Designing a minibinder for an Arthrobacter DUF2383 domain-containing protein

The chemical problem at this site is that greasy and charged groups share one largely helical surface. Leucines, alanines, glycines and threonines lie among arginines and acids, so a binder has to cover the nonpolar parts without burying a charge that has no partner. The target is a DUF2383 domain-containing protein from Arthrobacter, possibly just one domain of it, and the binder has 73 residues and meets it mainly through two helices.

Target sequence: MPQTEPGRTPRHESLAAYLDDHLLGAETGVRLFKAARTTWEGTKYESVFADLVQQISDERDELETLILALGYQRSRIKKGLAWIGAVGGRLGPINPLSTGKGTTGQLELETLQSIVRAKECLYRTLLVLSAHDHRFHAPRIRELLKLAQDQQDAVAKVMEETVPSRFLA

Starting binder: SEEAFNRFQFYYSKFLYDQLARLKSHLEAEGLTPHNIEMISAIEDFQDVARYIMGRYAALSPELRKVYDEMFG

Predicted structure:
Amino acid sequence: MPQTEPGRTPRHESLAAYLDDHLLGAETGVRLFKAARTTWEGTKYESVFADLVQQISDERDELETLILALGYQRSRIKKGLAWIGAVGGRLGPINPLSTGKGTTGQLELETLQSIVRAKECLYRTLLVLSAHDHRFHAPRIRELLKLAQDQQDAVAKVMEETVPSRFLA
Amino acid sequence: SEEAFNRFQFYYSKFLYDQLARLKSHLEAEGLTPHNIEMISAIEDFQDVARYIMGRYAALSPELRKVYDEMFG
Repeated sequence: MPQTEPGRTPRHESLAAYLDDHLLGAETGVRLFKAARTTWEGTKYESVFADLVQQISDERDELETLILALGYQRSRIKKGLAWIGAVGGRLGPINPLSTGKGTTGQLELETLQSIVRAKECLYRTLLVLSAHDHRFHAPRIRELLKLAQDQQDAVAKVMEETVPSRFLA
Repeated sequence: SEEAFNRFQFYYSKFLYDQLARLKSHLEAEGLTPHNIEMISAIEDFQDVARYIMGRYAALSPELRKVYDEMFG
């Protein structure tokens, strides 16, 4: 008995590219969240971002494992950008607004939520695929989907609680 | 449809690219502390990924290619 209809298997090239896009995004996302953890160091939100970094790092590893299990190739974008000239003028005084307050802090938190939303889209896609291909394990994907929603809510809560310090005083 | 999917992937990547560009500009205006330098570097890496993704979908659609070329020349 065929496992699925022969014409109903995932398109390997489109799916492989889609998963690879998300792996690349997850790799750079982990780095961005680590930088954001430093923004919130010493605040009551420090552990929120420490947990996010760990969860997102584990999910990046899980996605890589899935890609390899499907027999797909991975790619990495080269770090080919040279910022040598941009570094030379950066030794000025520390700007006190660099601590995640003000409009910069708002943009950071909005951007982080948007990045996790892209990951949620991945898991919604994989959940649909799990009905047609048992290599996508629906119970685990549902857990990951919930986690992505919880991660967005965690960042949103930090944003909401810090809005008064940005816009009211 | 496949066209709708491609448009979504492209425009969501563009949205993230543009959001990251705004965040980067704000960090640059604050000053280039060691933390801001690391954040800007992480932003640029993410922007490289977003641009790469946009480029792949631009190759599939003349409409998206026009937008891509307007952004990146």

All structures and outcomes here come from prediction, with no binding measured at the bench. Each candidate is compared with the parent, the best design up to that point. Mutations are always in the binder.

Candidate 1. Leu32Asp/Tyr52Ile is far inferior by the score, and no reliable complex is predicted. In the parent, the binder's loop residue Leu32 rests against target Arg90, while Tyr52 in helix 2 covers target Leu24 and Ile77. Isoleucine may not reach as far as the ring, and aspartate puts a charge in place of a greasy contact, but either could be responsible.

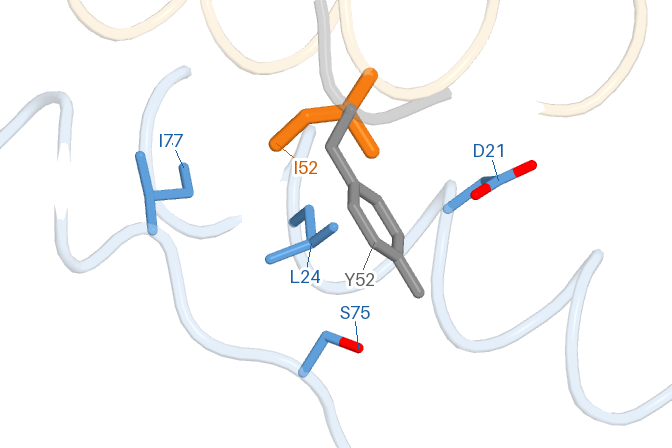
Tyr52Ile near target Asp21, Leu24, Ser75 and Ile77, with the old side chain gray, the new one orange and target residues blue, as in all close-ups. Each close-up shows one of several predicted models, with close polar atoms joined by dashes; only those that persist from model to model count as bonds in the text.

Candidate 2. Glu2Arg/Ile53Leu is predicted to destabilize the complex greatly, leaving no dependable pose. Glu2 in helix 1 forms a salt bridge with target Arg11, and Ile53 in helix 2 lies against target Asp21. Facing one arginine with another is the likelier problem, though the leucine is not tested separately.

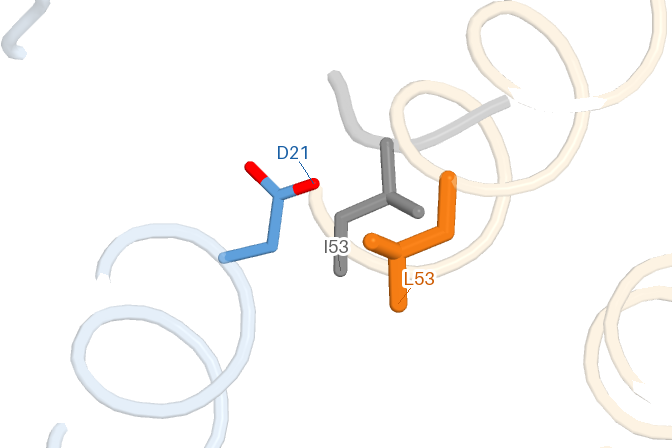
Ile53Leu beside target Asp21.

Candidate 3. Leu16Phe on its own is far inferior by the score. Leu16 in helix 1 sits against target Ser114, and with phenylalanine there the binder cannot be placed with confidence. A rigid ring is probably too bulky this close to the target helix.

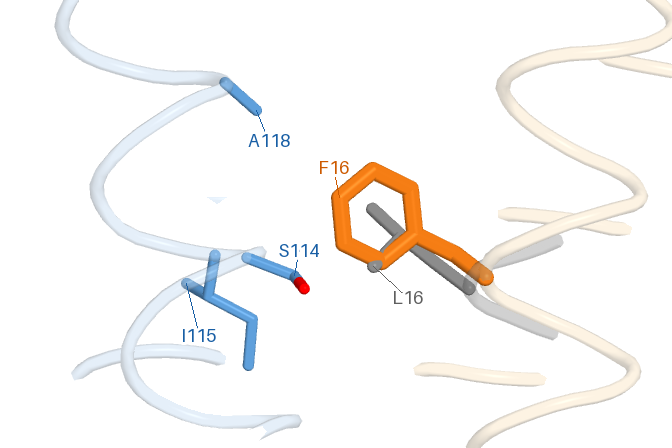
Leu16Phe with target Ser114, Ile115 and Ala118.

Candidate 4. His35Leu/Phe46Leu, both in helix 2, is predicted to destabilize the complex. Leu35 still touches target Thr38 and Thr39 and adds Ala35 and Ser98, but it cannot make the histidine's hydrogen bond to Thr39. Leu46 stays on target Thr28 and Gly29 while trading Ile115 for Leu32. The lost hydrogen bond and the smaller side chain at 46 are both plausible costs.

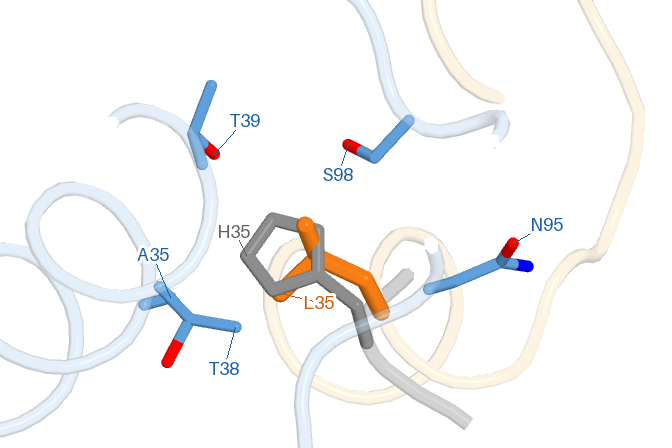
His35Leu among target Ala35, Thr38, Thr39, Asn95 and Ser98.

Candidate 5. Leu23Trp is predicted to stabilize the complex and becomes the parent. The leucine in helix 1 contacts target Leu107 and Glu108, and tryptophan keeps these while extending to target Leu32 and Thr111. The broad indole apparently fills space that leucine leaves open. That seems to outweigh the contacts lost between binder Ile37 and target Arg90, and between binder Met39 and target Glu108.

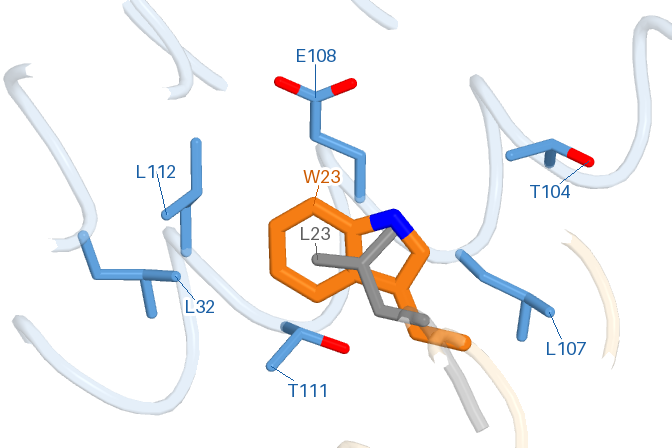
Leu23Trp with target Leu32, Thr104, Leu107, Glu108, Thr111 and Leu112.

Candidate 6. Phe8Lys/Phe15Asp is superior by the score, so both mutations carry forward. The helix 1 phenylalanines touch target Cys121 and Ser114 respectively, whereas neither replacement keeps a steady contact. Binder Tyr12 now meets target Cys121 and moves its hydrogen bond from the backbone of Ser114 to that of Ala118. Charged residues may suit these peripheral positions, but the contacts do not clearly explain the gain.

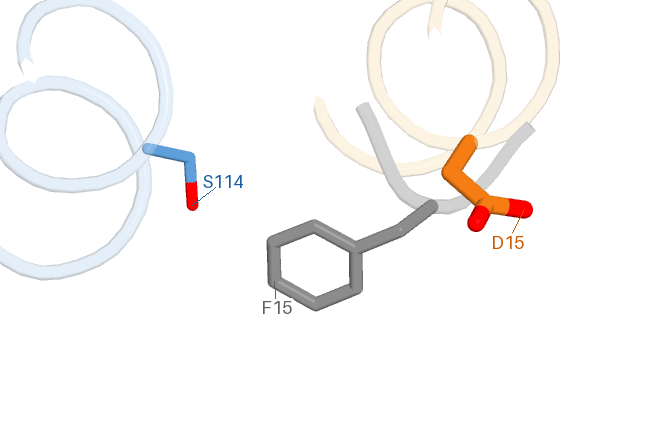
Phe15Asp near target Ser114.

Candidate 7. With Gln9His/Asp45Glu, the design is inferior by the score. Histidine still lies on target Tyr18, and glutamate keeps both the contact with target Thr28 and the salt bridge to Arg31. Elsewhere, binder His35 loses a hydrogen bond to target Thr38, and binder Val49 leaves Thr28. The longer acid may nudge helix 2, although the histidine could equally be at fault.

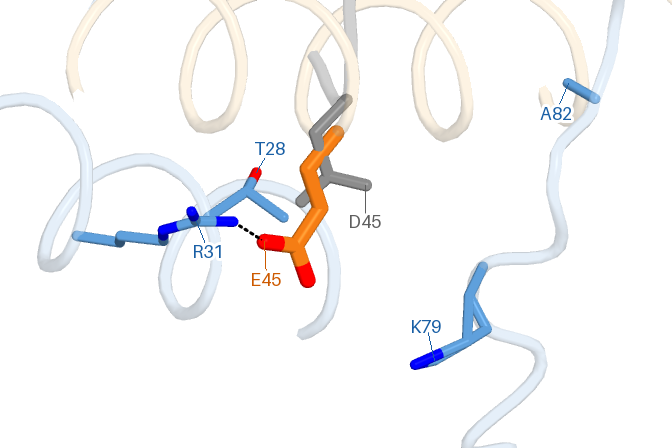
Asp45Glu with target Thr28, Arg31, Lys79 and Ala82.

Candidate 8. Gln19Phe/Ile37Phe brings a large predicted destabilization, with no trustworthy pose. In the parent, Gln19 in helix 1 touches target Thr111 and hydrogen-bonds to Ser114, while Ile37 in helix 2 has no steady partner. A ring at 19 gives up that bond and may crowd the target, but the ring at 37 cannot be ruled out.

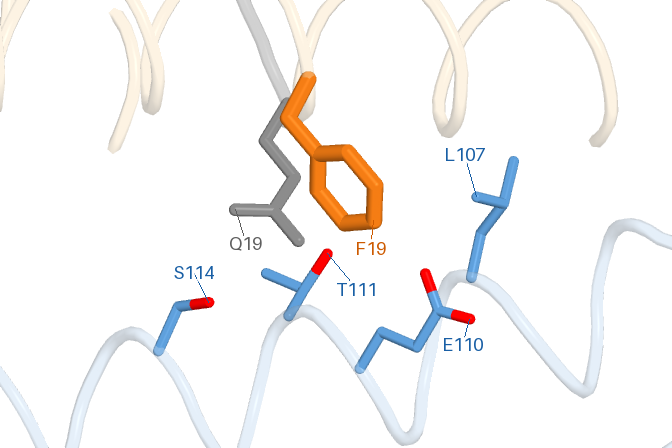
Gln19Phe facing target Leu107, Glu110, Thr111 and Ser114.

Candidate 9. Arg56Asn is far inferior by the score, and the prediction no longer settles on a pose. Arg56 in helix 2 forms a salt bridge with target Asp21, which short, neutral asparagine cannot reproduce. As this is the only mutation, it is good evidence that the charge pair helps anchor the modelled complex.

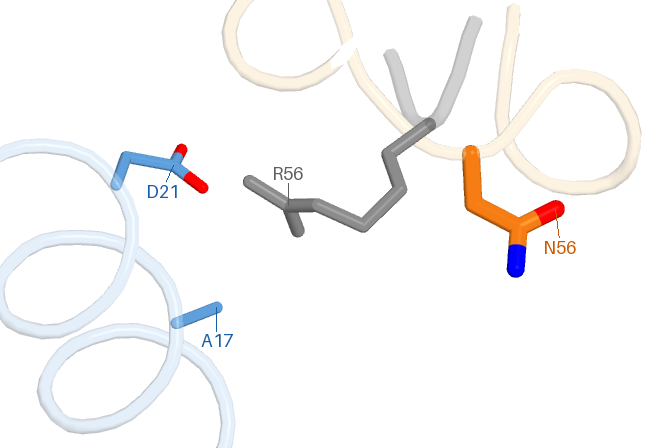
Arg56Asn, overlaid on the parent's pose, with target Ala17 and Asp21.

Candidate 10. Asp45Arg/Phe46Leu is predicted to destabilize the complex severely, and no convincing arrangement emerges. Asp45 pairs with target Arg31 in the parent, and Phe46 covers target Thr28, Gly29 and Ile115. Leu46 still allows a pose in candidate 4, albeit on an earlier parent, so repulsion between the arginines is the stronger suspect.

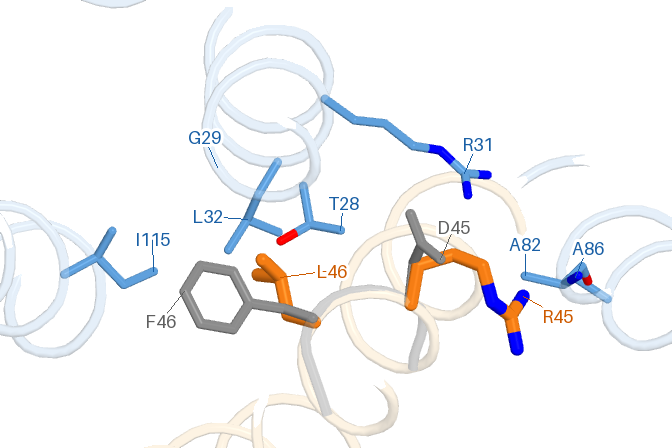
Asp45Arg/Phe46Leu, overlaid on the parent's pose, with target Thr28, Gly29, Arg31, Leu32, Ala82, Ala86 and Ile115.

Candidate 11. By the score, Gln19Val/Leu32Thr is far inferior, and its placement is uncertain. Valine cannot make the glutamine's hydrogen bond to target Ser114, and it suits a helix less well. Binder Leu32 has no steady target contact in this parent, but it may support its own loop. Positions 19 and 32 are each changed only alongside another mutation, so the cause stays open.

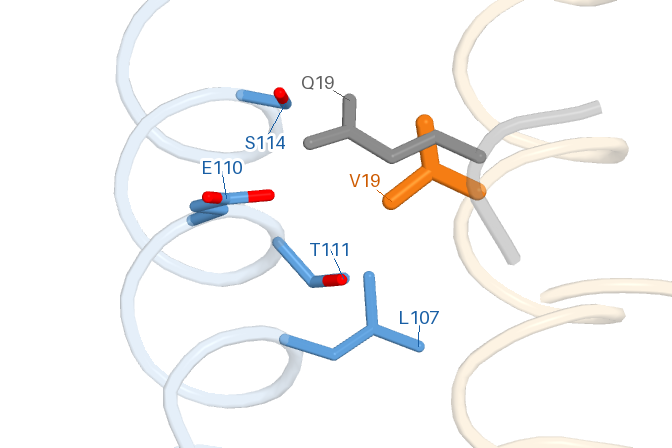
Gln19Val facing target Leu107, Glu110, Thr111 and Ser114.

Candidate 12. Leu20Phe is predicted to be strongly destabilizing. Leu20 in helix 1 touches target Thr111, and the ring adds target Leu32 and Ile115. However, binder Glu30 stops packing against target Thr104, His35 loses its hydrogen bond to target Thr38, and Met39 leaves target Ala36. The ring may act as a wedge, gaining neighbors locally while loosening the fit farther away.

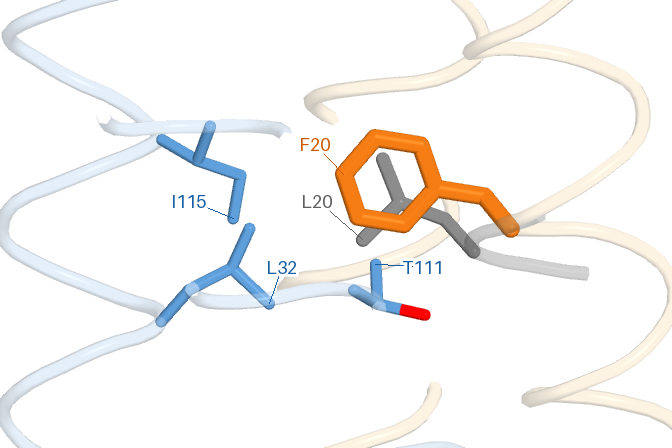
Leu20Phe with target Leu32, Thr111 and Ile115.

Candidate 13. Gln9Asn/Asp15Phe is superior by the score and takes over as parent. Asn9 only grazes target Tyr18, where glutamine packs against it, while the restored Phe15 regains target Ser114. Binder Tyr12 returns its hydrogen bond to the Ser114 backbone, Gln19 loses its bond to that serine, and Arg56 adds target Ala17. Renewed packing at 15 may help, which would suggest that Lys8 drives the gain in candidate 6, but none of these mutations is isolated.

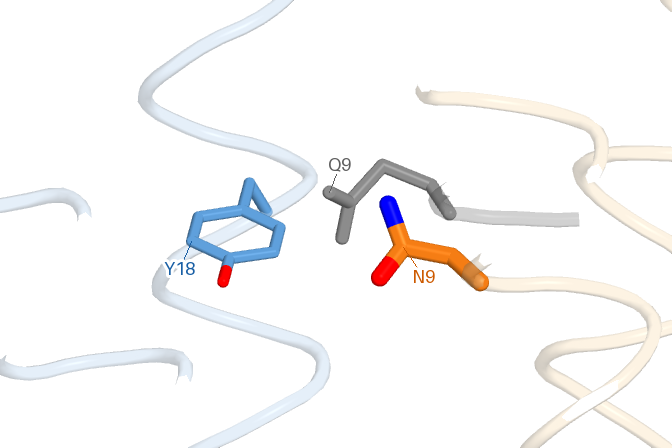
Gln9Asn beside target Tyr18.

Candidate 14. Ser25Asp/Ala42Leu is about level by the score, and the parent stays. Position 25 in helix 1 has no steady target contact either way, and Leu42 in helix 2 meets the same target Arg31 and Leu32 as alanine. Binder Gln19 regains its bond to target Ser114, but Phe15 leaves that serine and His35 leaves target Thr39. The extra bulk seems to fit without a net benefit.

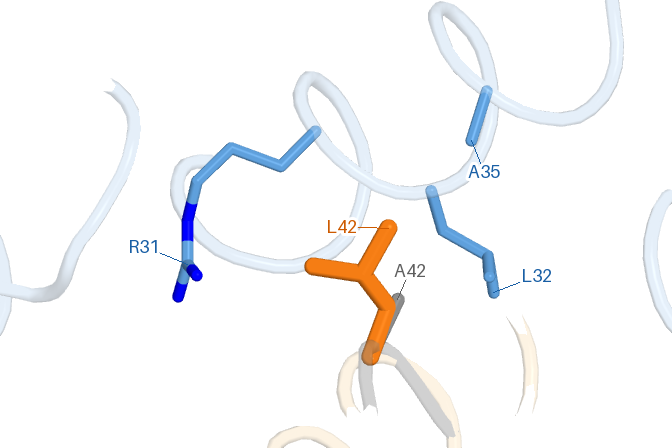
Ala42Leu, with the parent overlaid on the new pose, near target Arg31, Leu32 and Ala35.

Candidate 15. Leu16Ile/Lys24Arg, both in helix 1, leaves predicted stability essentially unchanged and is not kept. Isoleucine preserves the leucine's contacts with target Ser114 and Ile115, while arginine just brushes target Arg90 from a position that had no steady partner. Together with candidate 3, this suggests that position 16 accepts a different branching pattern more readily than an aromatic ring.

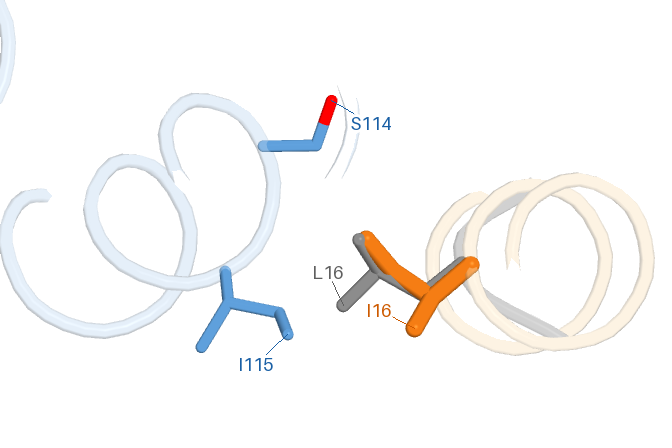
Leu16Ile against target Ser114 and Ile115.

Candidate 16. Glu44Gln makes no real difference to the score, so the parent is retained. The glutamate in helix 2 has no steady target contact, and glutamine only skims target Arg90 and Leu91. Charge appears to matter little at this edge.

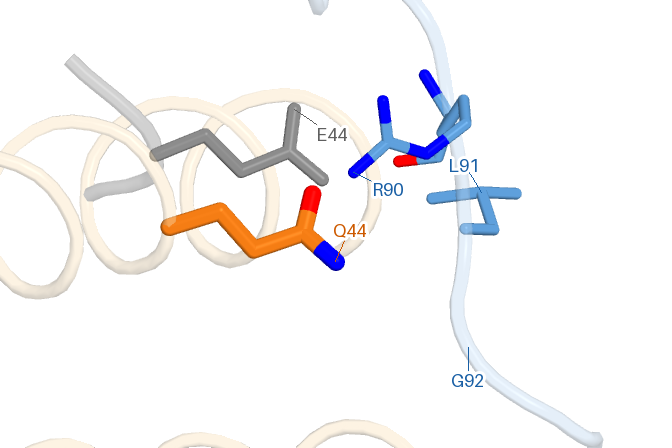
Glu44Gln near target Arg90, Leu91 and Gly92.

The best design overall is candidate 13, which differs from the start by Phe8Lys/Gln9Asn/Leu23Trp. It is far superior to the starting binder by the score, and its interface is predicted with confidence.

Final binder: SEEAFNRKNFYYSKFLYDQLARWKSHLEAEGLTPHNIEMISAIEDFQDVARYIMGRYAALSPELRKVYDEMFG

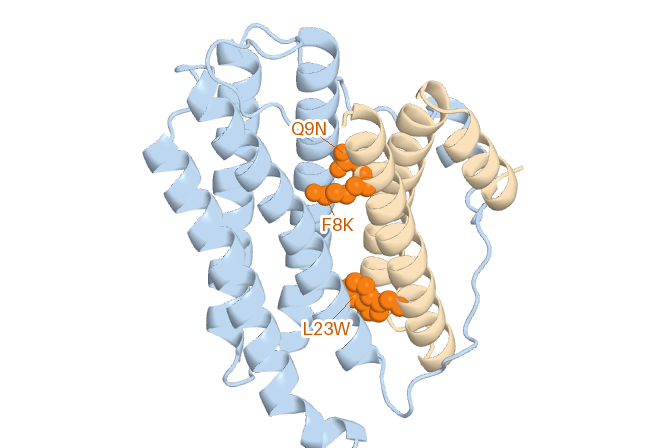
The whole final complex, with the target pale blue, the binder pale orange and the side chains that differ from the start as orange spheres.

For this target, the predictions favor a nonpolar core with closely matched sizes. Binder position 23 prefers a large aromatic reaching target Leu32, Leu107, Glu108 and Thr111, whereas 16 and 20 prefer medium aliphatic side chains to phenylalanine. The best model also keeps aromatics at 12, 15, 46 and 52, though their separate contributions are not established.

Around that core, the predictions favor complementary charges: binder Arg56 against target Asp21, Glu2 against target Arg11, and Glu38 and Asp45 against target Arg31. Of these, only Arg56 is tested alone. Side chains able to hydrogen-bond look worth keeping at 35, facing target Thr38 and Thr39, and more tentatively at 19, while 24, 25, 42 and 44 appear tolerant of the changes tried. Avoid shortening and neutralizing Arg56, pointing arginines at the target's own, or adding bulk at 16 and 20 just to gain contacts.